A tyrosine on one of the target's helices was the landmark of this site: the starting binder both hydrogen-bonded to it and laid nonpolar side chains against it. The target was a VOC family protein from Gammaproteobacteria, possibly just one domain of it, and the binder was a 72-residue minibinder with three helices. All structures and outcomes described here were computed, and none was measured in an experiment.

Target sequence: MKIEPYLMFDGNCAEAFAYYAQHLGGKIVHTMKYSEAPEGEGCGPEYGDKVMHSMIVIDGHGLMGSDAMSSYCPYEKPRGISLALAPDSLAECERIFAALSDGGEVQMPLEKTFWAFRFGTCTDKFGISWMVNLEKEG

Starting binder: GPKGLTNEEVIYRAKALFAANPPAAVLQVKFFINEYEKLVKKYGLEEDKRTLRILKELLPKYKKRVEELKNQ

This is the structural model for those sequences.
């Protein structure tokens, strides 16, 4: 049994996964766009280049994602969940937090806490919430 | 299998997508049904016939859920 997060995006899933591949070292292993679906109900031309389903693998961990079809299910930004990253060094911790927070919103700046050498939280520019945690100076 | 997926991966992805994005799951299941109909016609493998049957059983269930969401 494995737990794999499914991330919903508002039209920018492909951009998000490319960004994660670049900055987190992930590899996009599968993508299917709405334009690949056969003729049928529920697929307007506005979704053509949007992601129906995609998967990225980051350090052996899979993340799935798709772009919402807002005519059926209005997109809502995620609430009450975050993806936690535990980099192995201060340099990687700082680099990753800077990349994920760029163009987004920082809730907790990347700083020392009583439980971690560095800890920070942000919502990235694609709407995904992250925690970056370096427990020990590494 | 289609898109380089095993039969188990196809079913897993269909169910995962249905949980997250039901309208997209209807479209994906239709795509896989078309692909598996071609594979069954060409090779006749029993594993592919079983997967096709499962996909055909999922489709009306998924369509029903989409109609429910449209009426909210």
């Amino acid at each position: 049994m494995k737990i794999e997060p499914y991330l919903m995006f508002d039209g920018n899933c492909a951009e998000a996964f490319a960004y994660y591949a670049q900055h987190l070292g992930g590899k996009i292993v599968h993508t299917m766009k709405y334009s690949e679906a056969p003729e049928g109900e529920g697929c307007g031309p506005e979704y053509g280049d949007k992601v129906m389903h995609s998967m990225i693998v980051i350090d052996g961990h899979g993340l799935m994602g798709s772009d919402a079809m807002s005519s059926y299910c209005p997109y809502e930004k995620p609430r009450g969940i975050s993806l936690a990253l535990a980099p192995d060094s201060l340099a990687e911790c700082e680099r990753i937090f800077a990349a994920l927070s760029d163009g987004g919103e920082v809730q907790m700046p990347l700083e020392k806490t009583f439980w971690a050498f560095r800890f920070g939280t942000c919502t990235d520019k694609f709407g995904i919430s992250w925690m970056v945690n370096l427990e020990k100076e590494g | 299998g289609p898109k380089g997926l095993t039969n188990e991966e196809v079913i897993y992805r269909a169910k995962a997508l249905f949980a997250a994005n039901p309208p997209a799951a209807v479209l994906q299941v239709k795509f896989f049904i078309n692909e598996y109909e071609k594979l069954v016609k060409k090779y006749g493998l029993e594993e592919d016939k079983r997967t096709l049957r499962i996909l055909k059983e999922l489709l009306p269930k998924y369509k029903k859920r989409v109609e429910e969401l449209k009426n909210q």

That landmark was the target's Tyr34. The binder's first helix lay against target strands bearing Tyr6, His30, His53 and Met64, its second covered Tyr34 and Met32, and its third reached Tyr72 and Cys73 in a target loop. At each step, a script mutated the best design so far, called the incumbent.

## Step 1: Pro23Met

The binder's Pro23, in helix 2, rested against the target's Met69 and Tyr72. With Pro23Met, the binder was expected to bind about as tightly as before. Methionine kept both partners, although the binder's Leu27 lost touch with the target's Met69. Either nonpolar side chain apparently served here, and the starting design remained the incumbent.

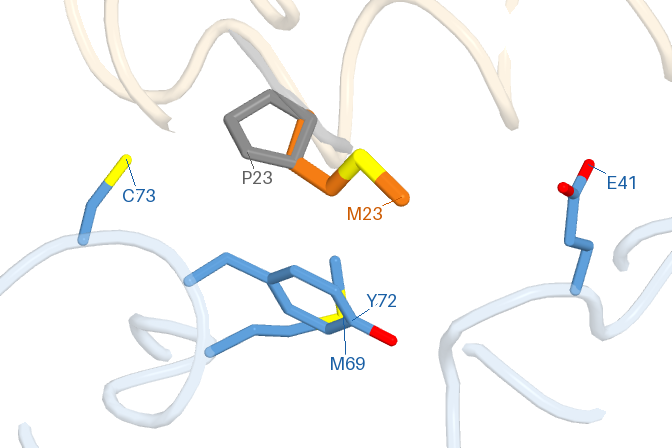
Pro23Met beside the target's Met69 and Tyr72, with the old side chain gray, the new one orange and target residues blue, as in all close-ups. The close-ups each come from a single predicted structure, whose polar contacts are dashed; a bond that most other predictions lack is treated as absent in the text.

## Step 2: Ala16Phe/Ala20Leu

In binder helix 1, Ala16 touched the target's Tyr6 and Met64, and Ala20 also touched Tyr6. Predicted binding after Ala16Phe/Ala20Leu was weaker, and the pair was dropped. The binder could no longer be placed reliably on the target. Alanine lets a helix approach a surface closely, so the added bulk probably did not fit, though either mutation could have been responsible.

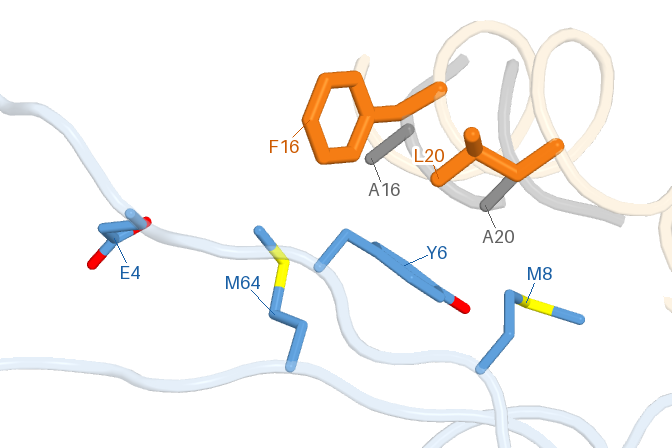
Ala16Phe/Ala20Leu with the target's Tyr6 and Met64.

## Step 3: Leu17Phe/Gln28Glu

The binder's Leu17, in helix 1, only grazed the target's Tyr6, Met52, His53 and Ser66, while Gln28 in helix 2 lay against Met52. The predicted effect of Leu17Phe/Gln28Glu on binding, judged against the incumbent, was a reduction. No trustworthy arrangement of the complex emerged, and neither mutation was kept. The ring may have crowded the interface, or the new charge may have been poorly accommodated beside a methionine.

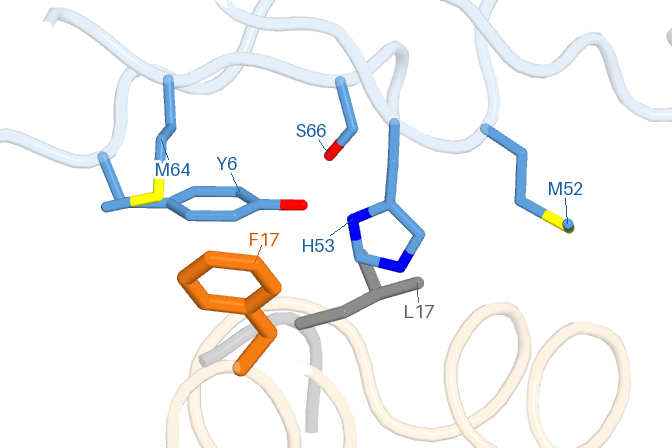
Leu17Phe with the target's Tyr6, Met52, His53 and Ser66.

## Step 4: Leu17Arg/Lys70Ile

This step replaced the same lightly engaged Leu17, together with the binder's Lys70, which leaned on the target's Tyr72 from helix 3. With Leu17Arg/Lys70Ile, the binder was expected to bind less tightly, and the incumbent stood. The binding mode was again uncertain. Both larger replacements for Leu17 had now fared poorly, hinting at limited room, but each came with a second mutation.

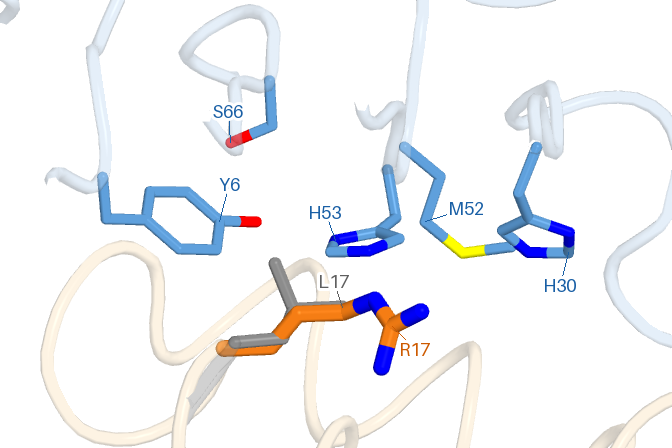
Leu17Arg with the target's Tyr6, Met52, His53 and Ser66.

## Step 5: Tyr12Leu

The binder's Tyr12, in helix 1, hydrogen-bonded to the target's Glu4 and lay against Met64. Predicted binding after Tyr12Leu was about the same, so the mutation was not adopted. Leucine made no lasting contact with the target, and the binder's Lys3 came away from the target's His30. The tyrosine's interactions therefore seemed dispensable in this design: a visible hydrogen bond need not contribute much.

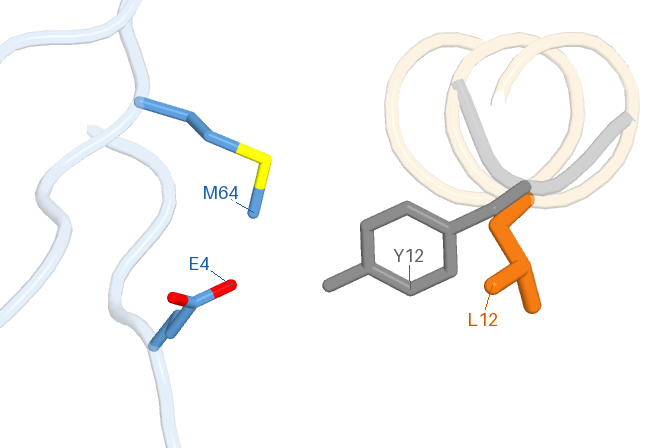
Tyr12Leu with the target's Glu4 and Met64.

## Step 6: Phe31Glu

The binder's Phe31, in helix 2, sat against the target's Met32. Relative to the incumbent, Phe31Glu reduced predicted binding and was discarded. The complex had no dependable modelled geometry. A likely reason was that a carboxylate, which is costly to strip of water, replaced a ring covering a nonpolar patch; the target's nearby Glu36 may also have repelled it.

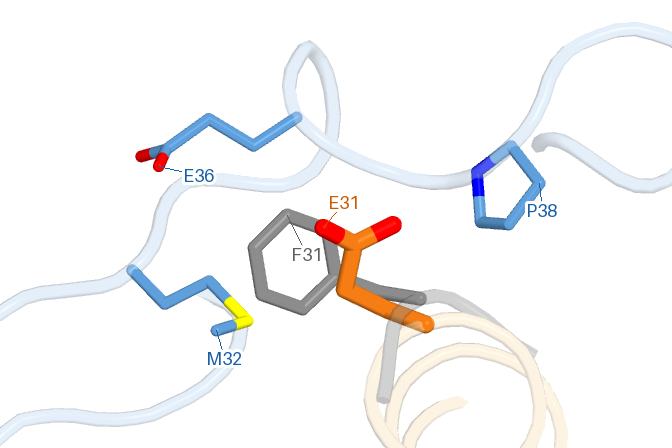
Phe31Glu with the target's Met32, Glu36 and Pro38.

## Step 7: Lys3Arg

Lys3, in the binder's opening loop, touched the target's His30 and formed a salt bridge with Glu36. With Lys3Arg, the binder was expected to bind just about as tightly, and lysine stayed. Arginine preserved the salt bridge but gave up His30, suggesting that either positive side chain could do the job.

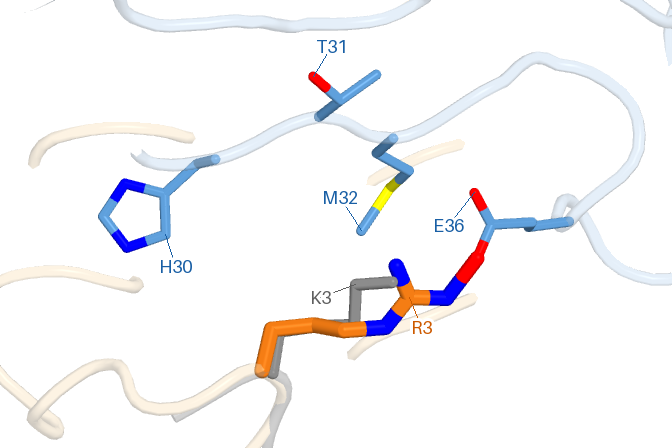
Lys3Arg with the target's His30 and Glu36.

## Step 8: Lys63Glu

The binder's Lys63, in helix 3, had no persistent partner on the target. Predicted binding after Lys63Glu was much stronger, and this design became the incumbent. Glutamate had no persistent partner either. Elsewhere, the binder's Arg13 gained contact with the target's Met55, and its Leu69 lost the target's Cys73. These small shifts did not explain so large a gain. Reversing the charge may have steadied the binder's own fold, but that remained a guess.

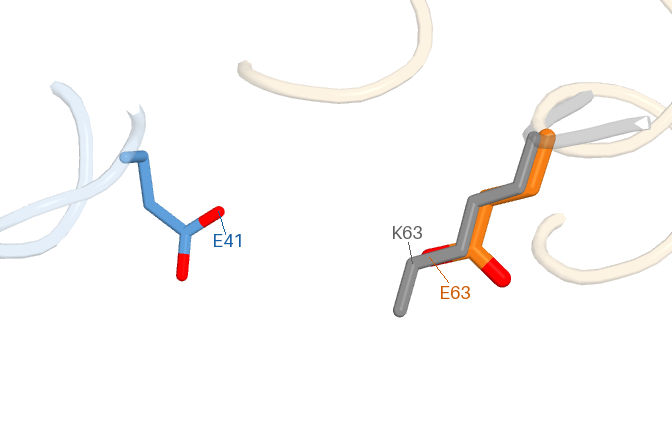
Lys63Glu with the target's Glu41.

## Step 9: Asn21Asp/Phe31Leu

Asn21, in the loop between binder helices 1 and 2, touched the target's Met8 and hydrogen-bonded to Tyr34, Ser66 and the backbone of Asp67. The binder's Phe31 now contacted the target's Pro38 as well as Met32. The predicted effect of Asn21Asp/Phe31Leu, judged against the incumbent, was neutral, and the pair was not retained.

Aspartate, which lacks asparagine's side-chain hydrogen-bond donor, kept only Met8. Leucine reached the target's Met32, Glu36, Ala37 and Met52, and the binder's Phe32 also met the target's Met32. The new packing may have offset the lost hydrogen bonds, or neither mutation may have mattered much.

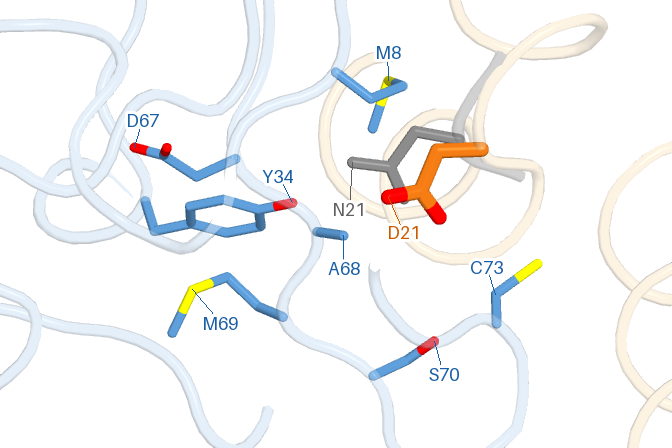
Asn21Asp with the target's Met8, Tyr34 and Asp67.

## Step 10: Leu45Glu

The binder's Leu45, in the loop after helix 2, made no sustained contact with the target. With Leu45Glu, the binder was expected to bind less tightly, so leucine stayed. Glutamate also remained off the interface, and a new contact between the binder's Leu27 and the target's Cys43 did not account for the decline. Leucine may have supported the binder's fold. Adding negative charge was evidently not a general recipe.

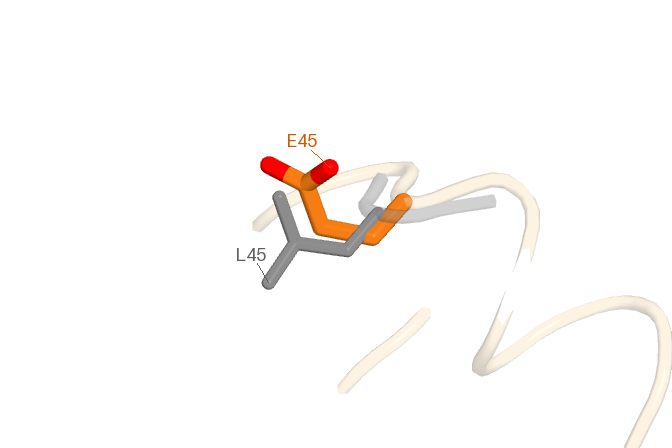
Leu45Glu, with no target residue close enough to be drawn.

## Step 11: Phe31Arg

This step returned to the binder's Phe31 and its contacts with the target's Met32 and Pro38. Predicted binding after Phe31Arg was much weaker, and the mutation was rejected. Arginine formed a salt bridge with the target's Glu36, hydrogen-bonded to its backbone and kept Pro38, but left Met32. Other contacts shifted too: the binder's Lys3 and Phe32 picked up the target's Met32, while its Leu5 lost His30 and its Arg13 lost Met55.

Both charges had now fared poorly at position 31, whereas leucine had been tolerated within a pair. Nonpolar cover from this position probably mattered more than new polar bonds.

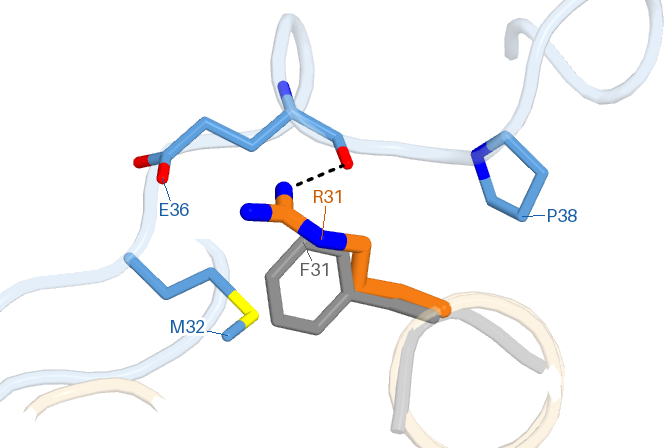
Phe31Arg with the target's Met32, Glu36 and Pro38.

## Step 12: Arg13Tyr/Lys42Glu

Arg13, in binder helix 1, lay across the target's His30, His53 and Met55 and hydrogen-bonded to His53. The binder's Lys42, in helix 2, had no regular target contact. Against the incumbent, Arg13Tyr/Lys42Glu improved predicted binding, and both mutations were carried forward.

Tyrosine kept the same neighbours without the hydrogen bond, Glu42 stayed clear of the target, and the binder's Lys3 gained a hydrogen bond to the backbone of the target's Thr31. An aromatic ring plausibly suited this histidine and methionine surface, but the credit could not be divided between the mutations.

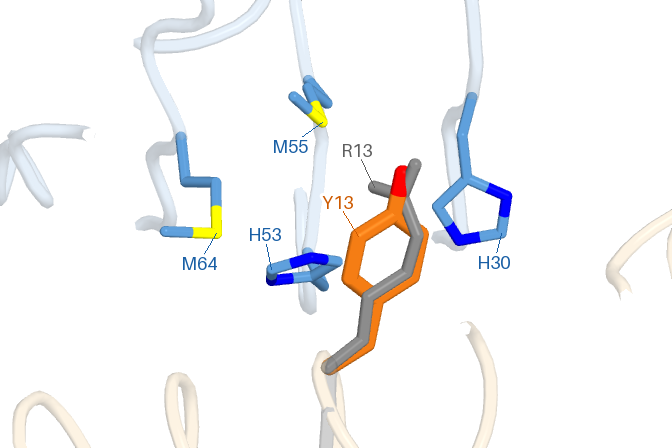
Arg13Tyr with the target's His30, His53 and Met55.

## Step 13: Val66Phe

The binder's Val66, in helix 3, touched the target's Tyr72. With Val66Phe, the binder was expected to bind less tightly, and valine was retained. Phenylalanine still met Tyr72, but the binder's Pro23 no longer did. The larger ring may have displaced the tyrosine from its other partner.

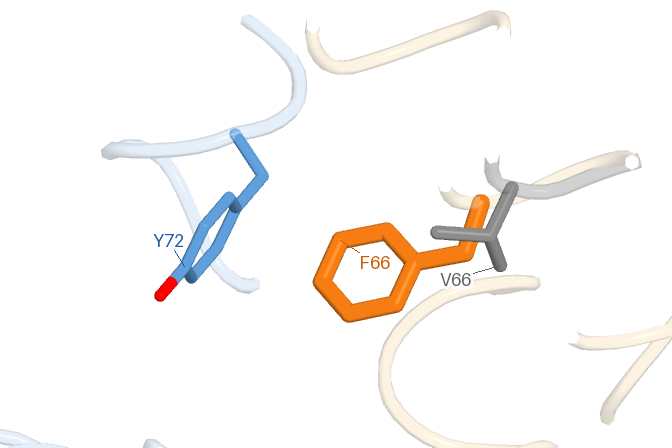
Val66Phe with the target's Tyr72.

## Step 14: Leu69Met

The binder's Leu69, also in helix 3, just brushed the target's Tyr72. Predicted binding after Leu69Met was weaker, leaving the incumbent in place. Methionine made only glancing contact with the target's Cys73, which the binder's Pro23 lost, while its Leu27 gained the target's Cys43. The more flexible side chain may have supported this edge less well, though the contacts offered no clear explanation.

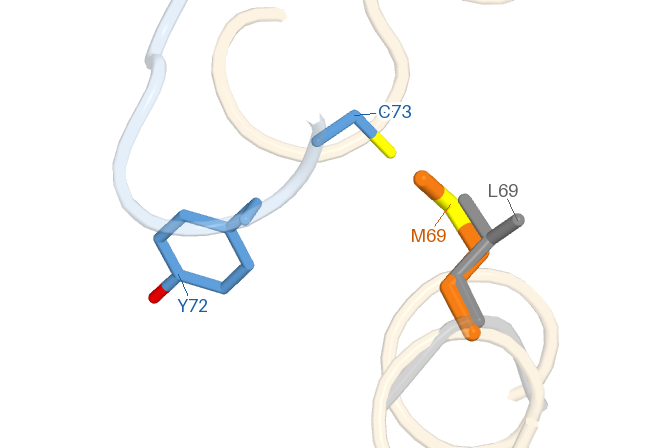
Leu69Met with the target's Tyr72 and Cys73.

## Step 15: Tyr12Phe/Leu27Ile

The binder's Tyr12 still engaged the target's Glu4 and Met64, while Leu27 in helix 2 nestled among the target's Tyr34, Ala37, Glu41 and Met52. The predicted effect of Tyr12Phe/Leu27Ile, compared with the incumbent, was a reduction, and the pair was set aside.

Phenylalanine kept Met64 but had no hydroxyl for Glu4. Isoleucine lost Glu41, and the binder's Lys30 lost the target's Pro38. Since Tyr12Leu had shed the same hydrogen bond without a predicted penalty, isoleucine's different branching was the likelier cause, although it was never tested alone.

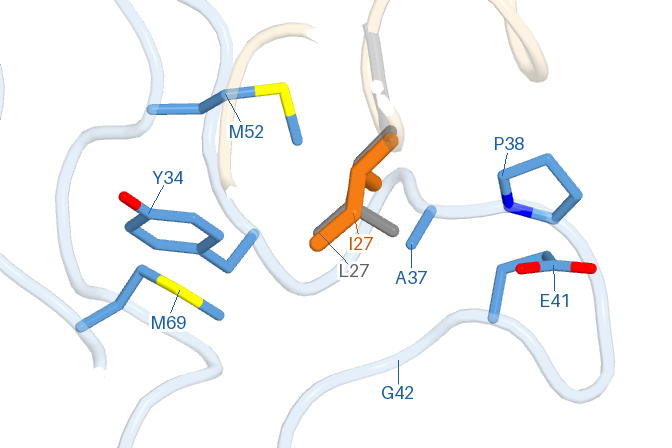
Leu27Ile with the target's Tyr34, Ala37, Glu41 and Met52.

## Step 16: Gln28His

The binder's Gln28, in helix 2, lay against the target's Met52. With Gln28His, the binder was expected to bind more tightly, and this became the new incumbent. Histidine itself only skimmed Met52. However, the binder's Leu17 settled against the target's Tyr6 and His53, and its Pro23 reached the target's Ser70, while its Lys30 lost Pro38. The benefit was probably indirect, with histidine letting nearby side chains seat more closely.

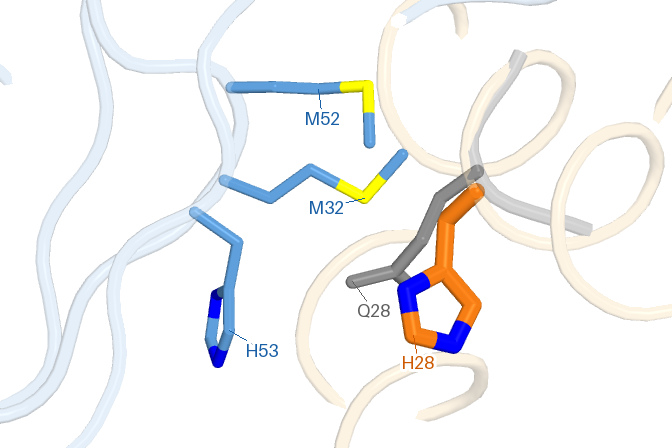
Gln28His with the target's Met32, Met52 and His53.

## Step 17: Leu5His

Leu5, in the binder's opening loop, rested on the target's His30. Predicted binding after Leu5His was weaker, so it was not kept. Histidine maintained that contact, but the binder's Lys3 lost His30 and its Leu17 lost His53. Its His28 and Lys30 gained the target's Met52 and Pro38, respectively. This partly reversed the previous step's rearrangement, suggesting that the more polar ring had disturbed the fit.

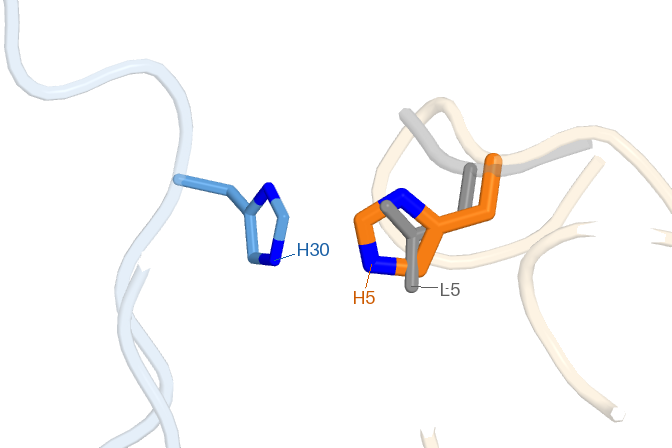
Leu5His with the target's His30.

## Step 18: Tyr12Arg

The binder's Tyr12 was still hydrogen-bonded to the target's Glu4 and in contact with Met64. Judged against the incumbent, Tyr12Arg reduced predicted binding and was not adopted. Arginine formed a salt bridge with Glu4 and left Met64. Losing Met64 was an incomplete explanation, because leucine had also lost it, in an earlier design, at no evident cost. Placing a charge near this partly nonpolar surface may have cost more than the salt bridge returned.

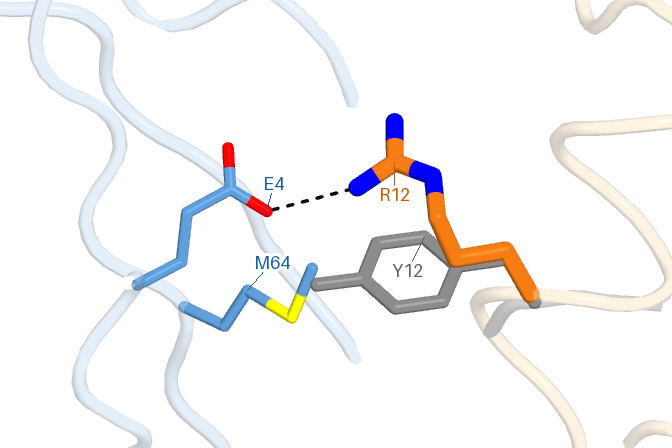
Tyr12Arg with the target's Glu4 and Met64.

## What the predictions favored

The best design was the one from step 16, carrying Arg13Tyr/Gln28His/Lys42Glu/Lys63Glu. It was predicted to bind far more strongly than the starting binder, and its interface was modelled with confidence.

Final binder: GPKGLTNEEVIYYAKALFAANPPAAVLHVKFFINEYEKLVKEYGLEEDKRTLRILKELLPKYEKRVEELKNQ

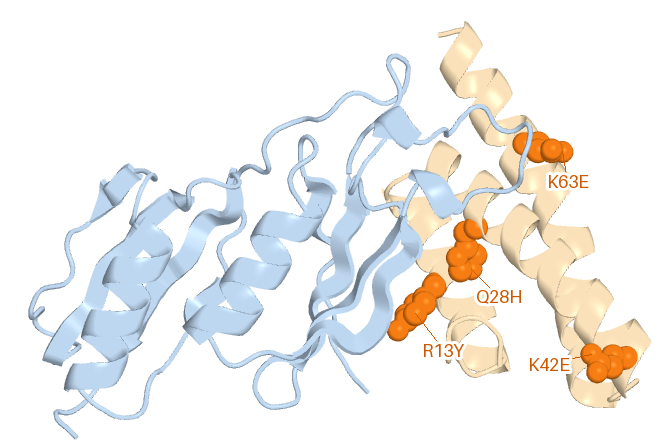
The whole final complex, with the target pale blue, the binder pale orange and the side chains that differ from the start as orange spheres.

Against the target's strands, the predictions favored close, largely nonpolar packing. The binder's Tyr13 covered His30, His53, Met55 and Met64, with Leu5 beside it on His30 and Leu17 against Tyr6 and His53. Small residues at binder positions 16 and 20 appeared to suit Tyr6. The evidence for positions 13, 16, 17 and 20 came from paired mutations and was correspondingly less certain.

Around the target's Tyr34, Met32 and Met52, the preferred binder had leucine at 27, histidine at 28 and a nonpolar residue at 31. At the target's Tyr72, valine at binder position 66 and leucine at 69 outdid their replacements, while position 23 accepted proline or methionine.

The final binder also kept Asn21's hydrogen bonds to the target's Tyr34, Ser66 and Asp67, and salt bridges from Lys3 to Glu36 and from Lys30 to Glu41, though none was shown to be essential. Away from direct contact, the predictions favored glutamate at binder position 63, leucine at 45 and, less certainly, glutamate at 42. They argued against extra bulk facing the target's Tyr6 or Tyr72, against either charge at binder position 31, and against arginine at 12, even where a new salt bridge formed.